# Side-chain requirements for a nanobody against a bacterial NUDIX hydrolase

The target is a bacterial NUDIX hydrolase, from a family of enzymes that typically cleave nucleoside diphosphate derivatives. The site spans strands and loops, combining exposed backbone and small nonpolar side chains with several charged residues.

Target sequence: MADYISYIRGMVGHDMVIMTAACAVIEDENGRILLQKRPDGKWGLPGGIAELGEALHETAERETLEETGLRVRADKLIGIYSRYSAVCANGDKIQPMVALFSAEVMGGELYADGGETLELRYFGRDEIPEIYCLQHRDMITDYFTGNTGFYR

Starting nanobody (VHH) sequence: QVQLVESGGGLAQAGGSLRLSCAASGRSISIYTMAWFRQPPGKEREFVAAGARGGGKTYYADSVKGRFTISRDNAKNTVYLQMNSLKPEDTAVYYCAAGYSPKNDGIVYFDYWGQGTQVTVSS

Predicted complex (target, then binder):
Amino acid sequence: MADYISYIRGMVGHDMVIMTAACAVIEDENGRILLQKRPDGKWGLPGGIAELGEALHETAERETLEETGLRVRADKLIGIYSRYSAVCANGDKIQPMVALFSAEVMGGELYADGGETLELRYFGRDEIPEIYCLQHRDMITDYFTGNTGFYR
Amino acid sequence: QVQLVESGGGLAQAGGSLRLSCAASGRSISIYTMAWFRQPPGKEREFVAAGARGGGKTYYADSVKGRFTISRDNAKNTVYLQMNSLKPEDTAVYYCAAGYSPKNDGIVYFDYWGQGTQVTVSS
Repeated sequence: MADYISYIRGMVGHDMVIMTAACAVIEDENGRILLQKRPDGKWGLPGGIAELGEALHETAERETLEETGLRVRADKLIGIYSRYSAVCANGDKIQPMVALFSAEVMGGELYADGGETLELRYFGRDEIPEIYCLQHRDMITDYFTGNTGFYR
Repeated sequence: QVQLVESGGGLAQAGGSLRLSCAASGRSISIYTMAWFRQPPGKEREFVAAGARGGGKTYYADSVKGRFTISRDNAKNTVYLQMNSLKPEDTAVYYCAAGYSPKNDGIVYFDYWGQGTQVTVSS
């Protein structure tokens, strides 16, 4: 399937749309989580928008492989993060609804592509760098409580 | 952090032209999607134009397409909005905004905004 955002825009034009997405939290052996550094110097969780036909845990697994080089298996649903808005580069508004999963590493090696991802690094709860958006900040904060079942 | 300051607003006649400038400081605009938004009197702020980072694609709201042109000069760290064939409906406060987006039409969080410049178009 071609890029889903382009597909839906062909049908609805510039109206605000809901976009379903998933992100993964991956811990190292010390309880630190993997974050990605963007060219603007801000960090975020691996993840992205679901494709047609995907379950959300599959979205998290696929995007993590693409963005980090790690093959992961989603383990637990941490929460759903749904009342957030964002803008595409062309000015169109979207509402990204994100499922956050913890995930276990099954293989692969960390690889930062040097373009969209400058660095991949594990951070402990007291070391979390500047996060690029509120949605990811809320997800990270909730994850470190040790609880699941968040809805935001 | 980047700071943005708009200039070039003012009063214009219908059919006329204005050129807005947005001077950025603190960081290079080369990594940002740069955009213009406007807020007409009594209405919500609306998208006008954007230029993707790295000299990529430009985007325009339908209401300004063919009349307005966004451009940037990375050496001067400045973004422009050339506004031709102005209409009274173009009256608004115009805001420059900046945010990083991944390539290929990614999501942009416009973290940085100017204070705005007034454009008034009379008949």

Numbering is sequential along each chain and follows no antibody scheme. All structures and outcomes here are computed predictions, and none has been checked by experiment. A script chooses the mutations, and each trial is built on and compared with the best design so far. Mutations are carried forward only where stated.

## 1. Positions 105 and 110

With D to N at position 105 and F to Y at position 110, both in CDR3, the nanobody is predicted to bind better. Residue 105 loses its negative charge and shifts from grazing target C88 and A89 to grazing I5 and I49. Residue 110 gains a hydroxyl and still rests against target V87, while binder Y112 loses a hydrogen bond to target K42. These contacts do not explain the gain, and neither mutation can be credited alone. Both are carried forward.

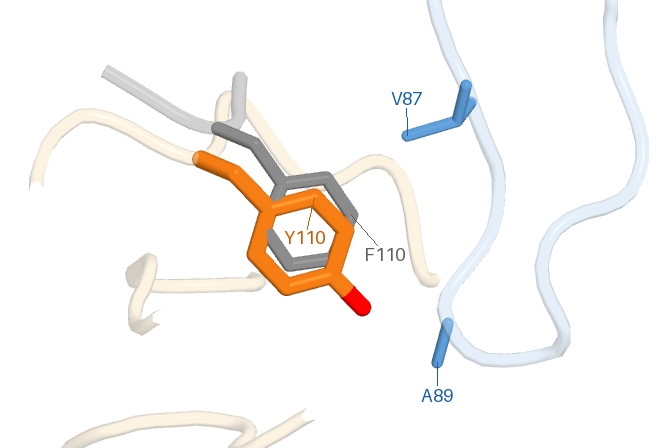
F to Y at position 110, with the old side chain gray, the new one orange, and target V87 and A89 blue. In every panel, a dashed line is a polar contact in that particular model; the discussion ignores those that don't recur across predictions.

## 2. Positions 104 and 110

The variant with N to Q at position 104 and Y to D at position 110 is expected to lose much of its affinity. Beforehand, binder N104 only brushes target D3, E63 and E67, and binder Y110 covers target V87. The variant cannot be placed reliably. A carboxylate is plausibly a poor partner for valine, although the longer amide at 104 may contribute.

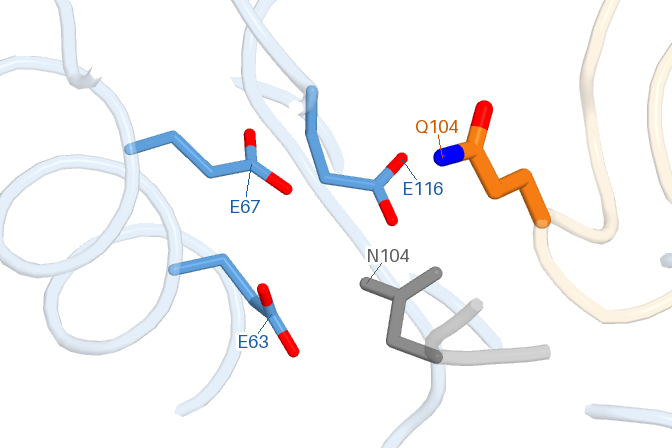
N to Q at position 104, overlaid on the earlier pose, with target E63, E67 and E116.

## 3. Position 102

With P to Y at position 102, in CDR3, the modelled grip on the target loosens. Proline scarcely reaches target E116, whereas tyrosine lies against it. Since the added contact brings no net benefit, proline may matter chiefly for restraining the loop's backbone.

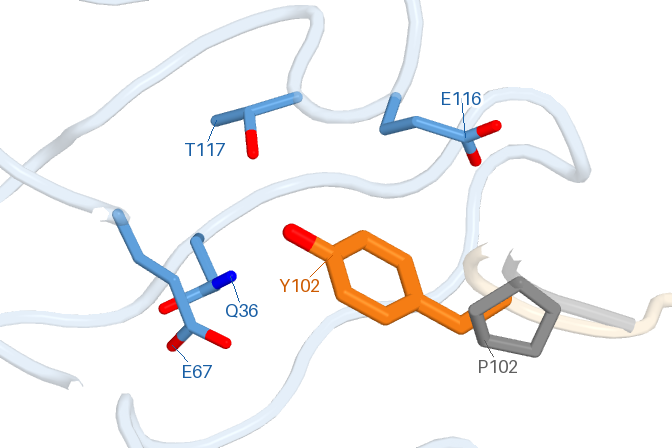
P to Y at position 102, with target Q36, E67, E116 and T117.

## 4. Positions 104 and 109

With N to K at position 104 and Y to M at position 109, predicted affinity sinks far below that of the best design so far. No dependable pose emerges. Lysine might seem suited to the acidic target residues near 104, but methionine removes a CDR3 ring seated on target A86, Y132 and C133. Losing that flat surface is a possible cause, though the two effects cannot be separated.

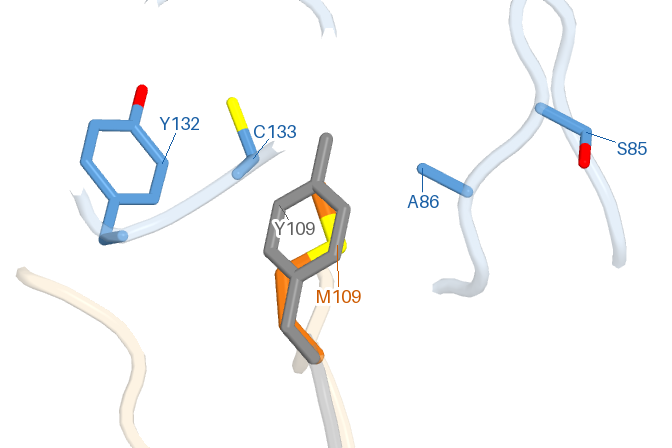
Y to M at position 109, overlaid on the earlier pose, with target S85, A86, Y132 and C133.

## 5. Position 111

For D to P at position 111, the computed interface binds far worse. This CDR3 aspartate forms a salt bridge with target K42, despite lying near the like charge of target D40. Proline cannot pair with lysine and also constrains the backbone, and either could explain why the variant has no well-defined pose.

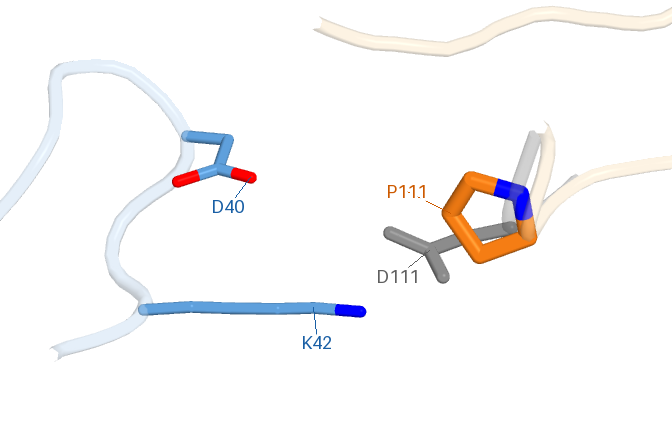
D to P at position 111, overlaid on the earlier pose, with target D40 and K42.

## 6. Position 33

The variant with T to I at position 33, in CDR1, is predicted to lose affinity. Threonine only skims target A89, while the larger, nonpolar isoleucine presses against it. That pairing looks chemically reasonable, so the contacts leave the loss unexplained.

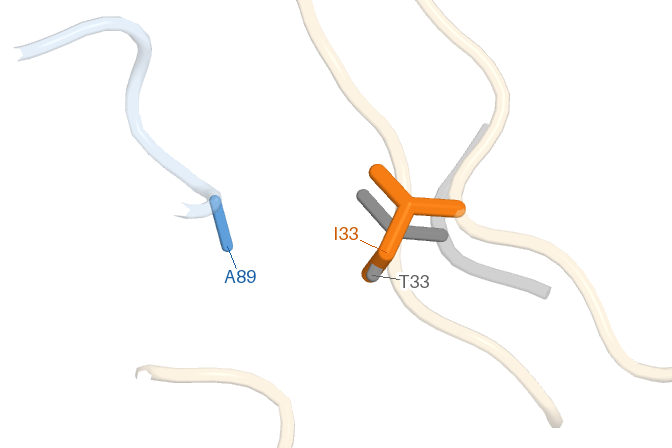
T to I at position 33, with target A89.

## 7. Positions 109 and 110

With Y to P at position 109 and Y to W at position 110, the modelled grip loosens greatly. The two tyrosines cover target A86, V87, Y132 and C133, and their replacements cannot be located with confidence. Proline may distort the backbone beside binder V108, which hydrogen-bonds to target V87, and tryptophan may be too bulky.

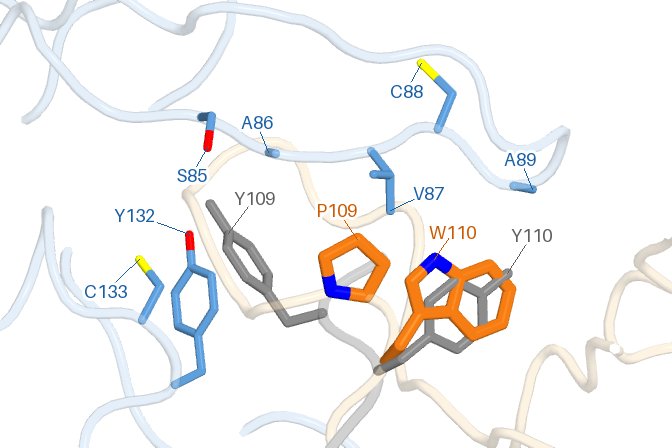
Y to P at position 109 and Y to W at position 110, overlaid on the earlier pose, with target S85 to A89, Y132 and C133.

## 8. Position 59

With Y to L at position 59, in CDR2, expected affinity falls far below that of the best design so far. Tyrosine lies against target A89 and N90, whereas the leucine variant finds no reliable placement. This single mutation suggests that hydrophobicity is insufficient here, and that the target loop prefers tyrosine's reach, flat ring or polar tip.

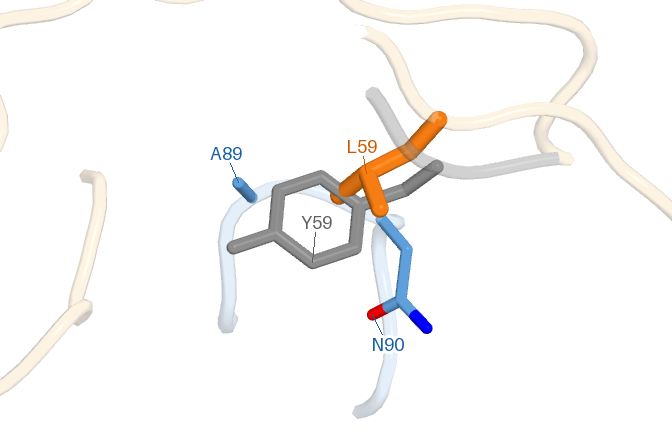
Y to L at position 59, with target A89 and N90.

## 9. Positions 105 and 109

With N to V at position 105 and Y to F at position 109, the nanobody is predicted to bind far worse. Valine keeps the marginal contact with target I5 and I49, and phenylalanine still sits on target A86, Y132 and C133. Elsewhere, binder Y100 loses its hydrogen bond to target E116. Both mutations remove polar groups, and either might subtly reposition CDR3.

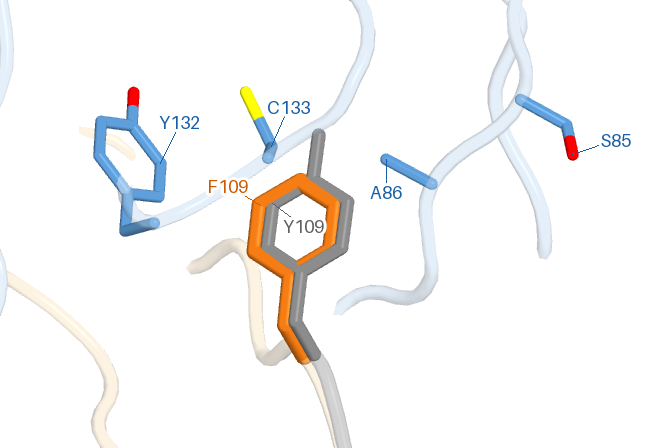
Y to F at position 109, with target S85, A86, Y132 and C133.

## 10. Positions 100 and 111

The variant with Y to F at position 100 and D to G at position 111 is expected to suffer a large loss of affinity. Binder Y100, in CDR3, lies along target R38, P39 and D40 and hydrogen-bonds to target E116. The mutations remove both its hydroxyl and the carboxylate that pairs with target K42. The resulting pose is uncertain, and either missing group could be responsible.

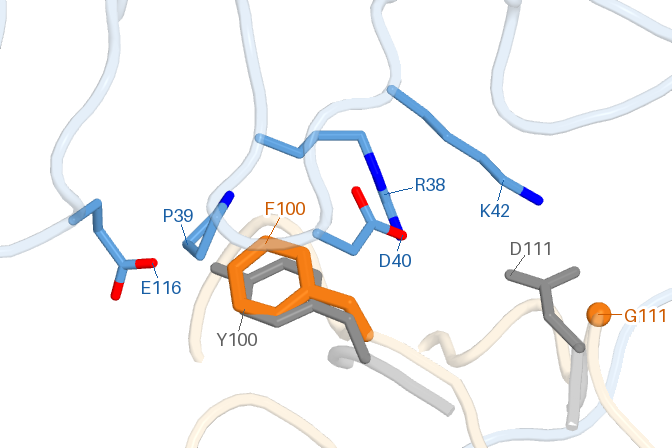
Y to F at position 100 and D to G at position 111, with target R38, P39, D40, K42 and E116.

## 11. Position 102

With P to L at position 102, the computed grip slackens sharply. Proline makes only glancing contact with target E116, yet the leucine variant has no trustworthy pose. As with tyrosine in trial 3, the likely cost is the loss of proline's control over loop shape.

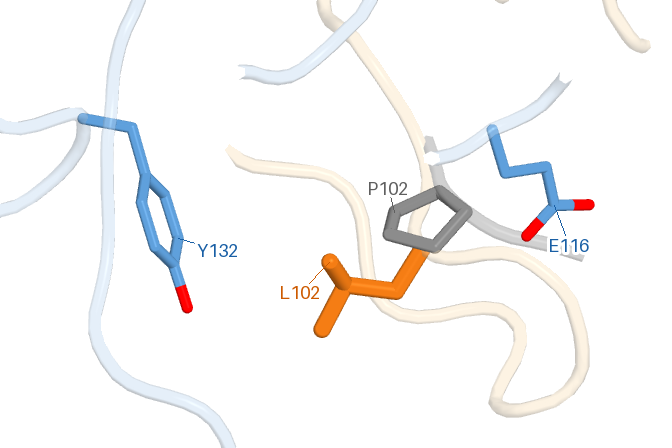
P to L at position 102, with target E116 and Y132.

## 12. Positions 102 and 111

With P to A at position 102 and D to S at position 111, predicted affinity drops far below that of the best design so far. Alanine grazes target E116 as proline does. Serine avoids the like charge of target D40 but exchanges the salt bridge with target K42 for a hydrogen bond, and binder Y112 gains packing and a hydrogen bond to that lysine. These contacts apparently cannot make up for the missing charge, the missing proline, or both.

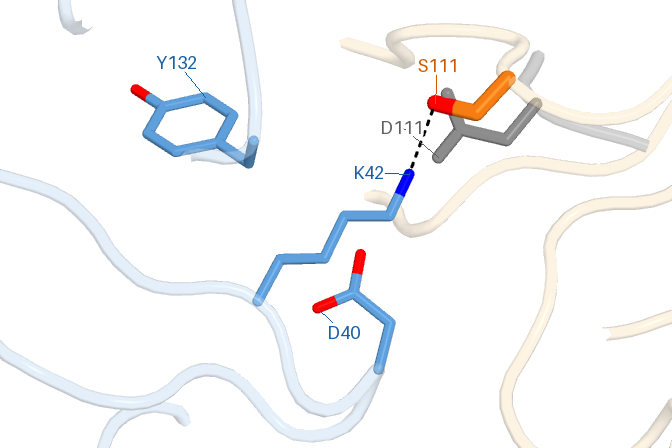
D to S at position 111, with target D40, K42 and Y132.

## 13. Position 110

For Y to R at position 110, the modelled interface binds far worse. A flexible, charged chain replaces the ring on target V87, and no convincing pose remains. Together with the aspartate in trial 2, this suggests that charge of either sign is ill suited to this nonpolar contact.

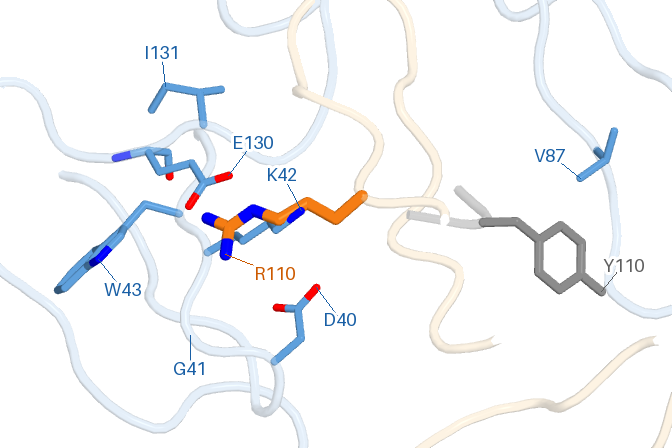
Y to R at position 110, overlaid on the earlier pose, with target residues including D40, K42, W43, V87 and E130.

## 14. Position 103

The variant with K to P at position 103, in CDR3, is predicted to gain a great deal of affinity. Proline keeps lysine's packing against target E116 but gives up the backbone hydrogen bond to it. Meanwhile, binder N105 gains hydrogen bonds to the backbone of target A89 and N90 and settles against N90. Consecutive prolines at 102 and 103 may hold the loop in a shape that presents this asparagine to the target. The mutation is carried forward.

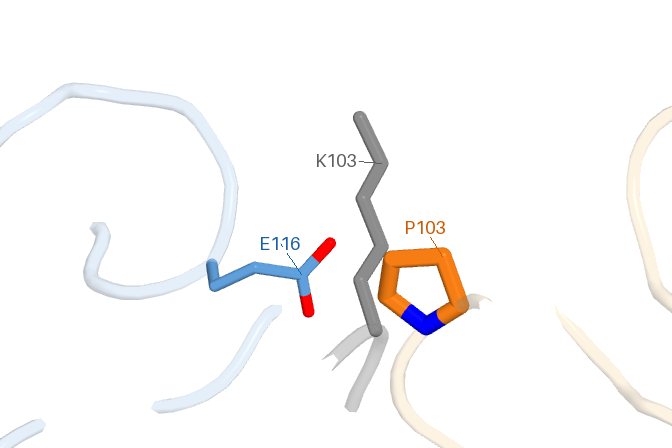
K to P at position 103, with target E116.

## 15. Positions 100 and 103

With Y to S at position 100 and P to Y at position 103, the predicted grip loosens severely. Serine is too short to reproduce tyrosine's contacts with target R38, P39, D40 and E116, and the proline beside E116 gives way to a bulkier residue with a freer backbone. The variant lacks a reliable pose, and either change could account for that.

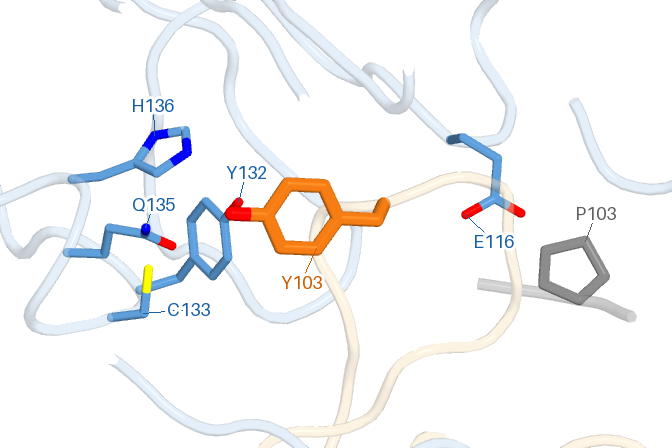
P to Y at position 103, overlaid on the earlier pose, with target E116, Y132, C133, Q135 and H136.

## 16. Position 109

With Y to D at position 109, computed affinity sinks far below that of the best design so far. The ring against target A86, Y132 and C133 is removed, and the binder's placement becomes uncertain. This mutation isolates position 109 and suggests that a short, charged side chain cannot serve this largely nonpolar patch.

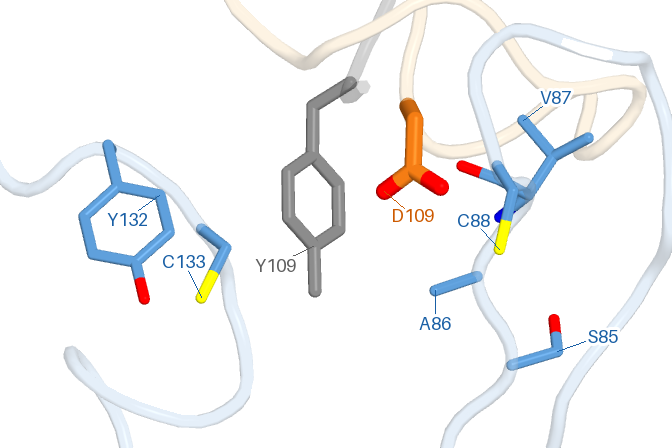
Y to D at position 109, overlaid on the earlier pose, with target S85 to C88, Y132 and C133.

## 17. Position 52

With A to E at position 52, in CDR2, the nanobody is predicted to bind better. Alanine has no consistent contact with the target, and glutamate only just reaches target A89. Binder R53 loses its salt bridge with target E116, and binder I107 loses contact with target A86. The new charge may redirect the neighbouring arginine, but the contacts do not explain the improvement. The mutation is kept.

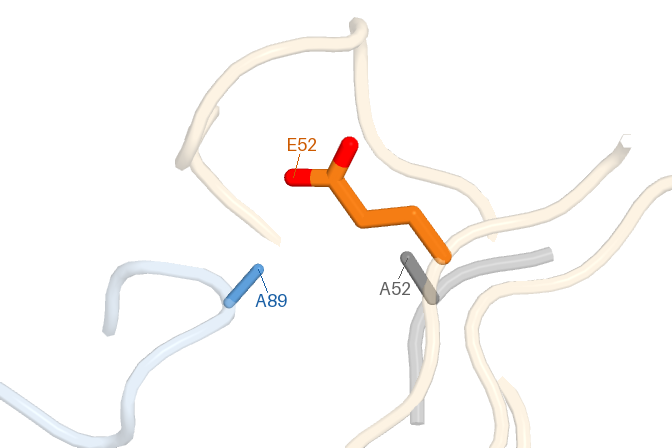
A to E at position 52, with target A89.

## The resulting design and what the target favors

The best design overall comes from trial 17 and is predicted to bind far better than the start, with a confidently modelled interface. It carries A to E at position 52, K to P at position 103, D to N at position 105 and F to Y at position 110.

Final sequence: QVQLVESGGGLAQAGGSLRLSCAASGRSISIYTMAWFRQPPGKEREFVAAGERGGGKTYYADSVKGRFTISRDNAKNTVYLQMNSLKPEDTAVYYCAAGYSPPNNGIVYYDYWGQGTQVTVSS

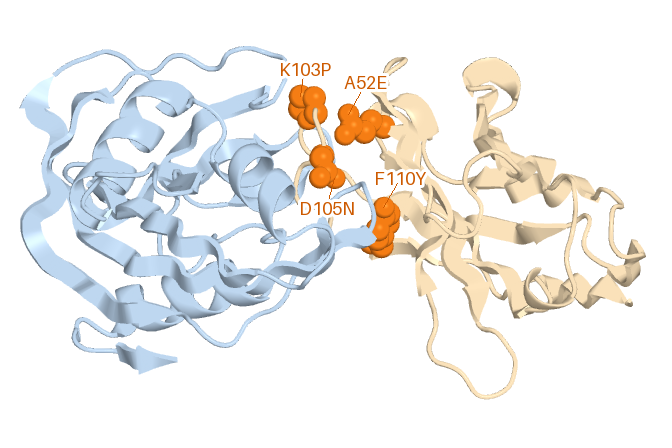
The whole final complex, with the target pale blue, the binder pale orange and the side chains that differ from the start as orange spheres.

The predictions favor a binder whose CDR3 runs along target residues 86 to 90. Binder G106 and V108 pair backbone to backbone with target A89 and V87, and the amide of binder N105 adds hydrogen bonds. Prolines are preferred at 102 and 103, probably for shaping this loop. Glutamate is favored over alanine at 52, for unclear reasons.

Tyrosines supply much of the favored packing: binder Y59 on target A89 and N90, binder Y109 on target A86, Y132 and C133, and binder Y110 on target V87. On the charged side of the site, binder Y100 covers target R38 to D40 and hydrogen-bonds to target E116, although it is never mutated alone, and the acidic binder D111 pairs with target K42. Binder R27, F47 and I107 also contact the target, but their preferences are untested.

The predictions argue against charge at 110, aspartate at 109, leucine at 59, isoleucine at 33, and replacing the proline at 102 or the aspartate at 111. Extra contact alone is a poor guide here: the favored designs keep their aromatic packing and the salt bridge to target K42 while restraining the loop that presents them.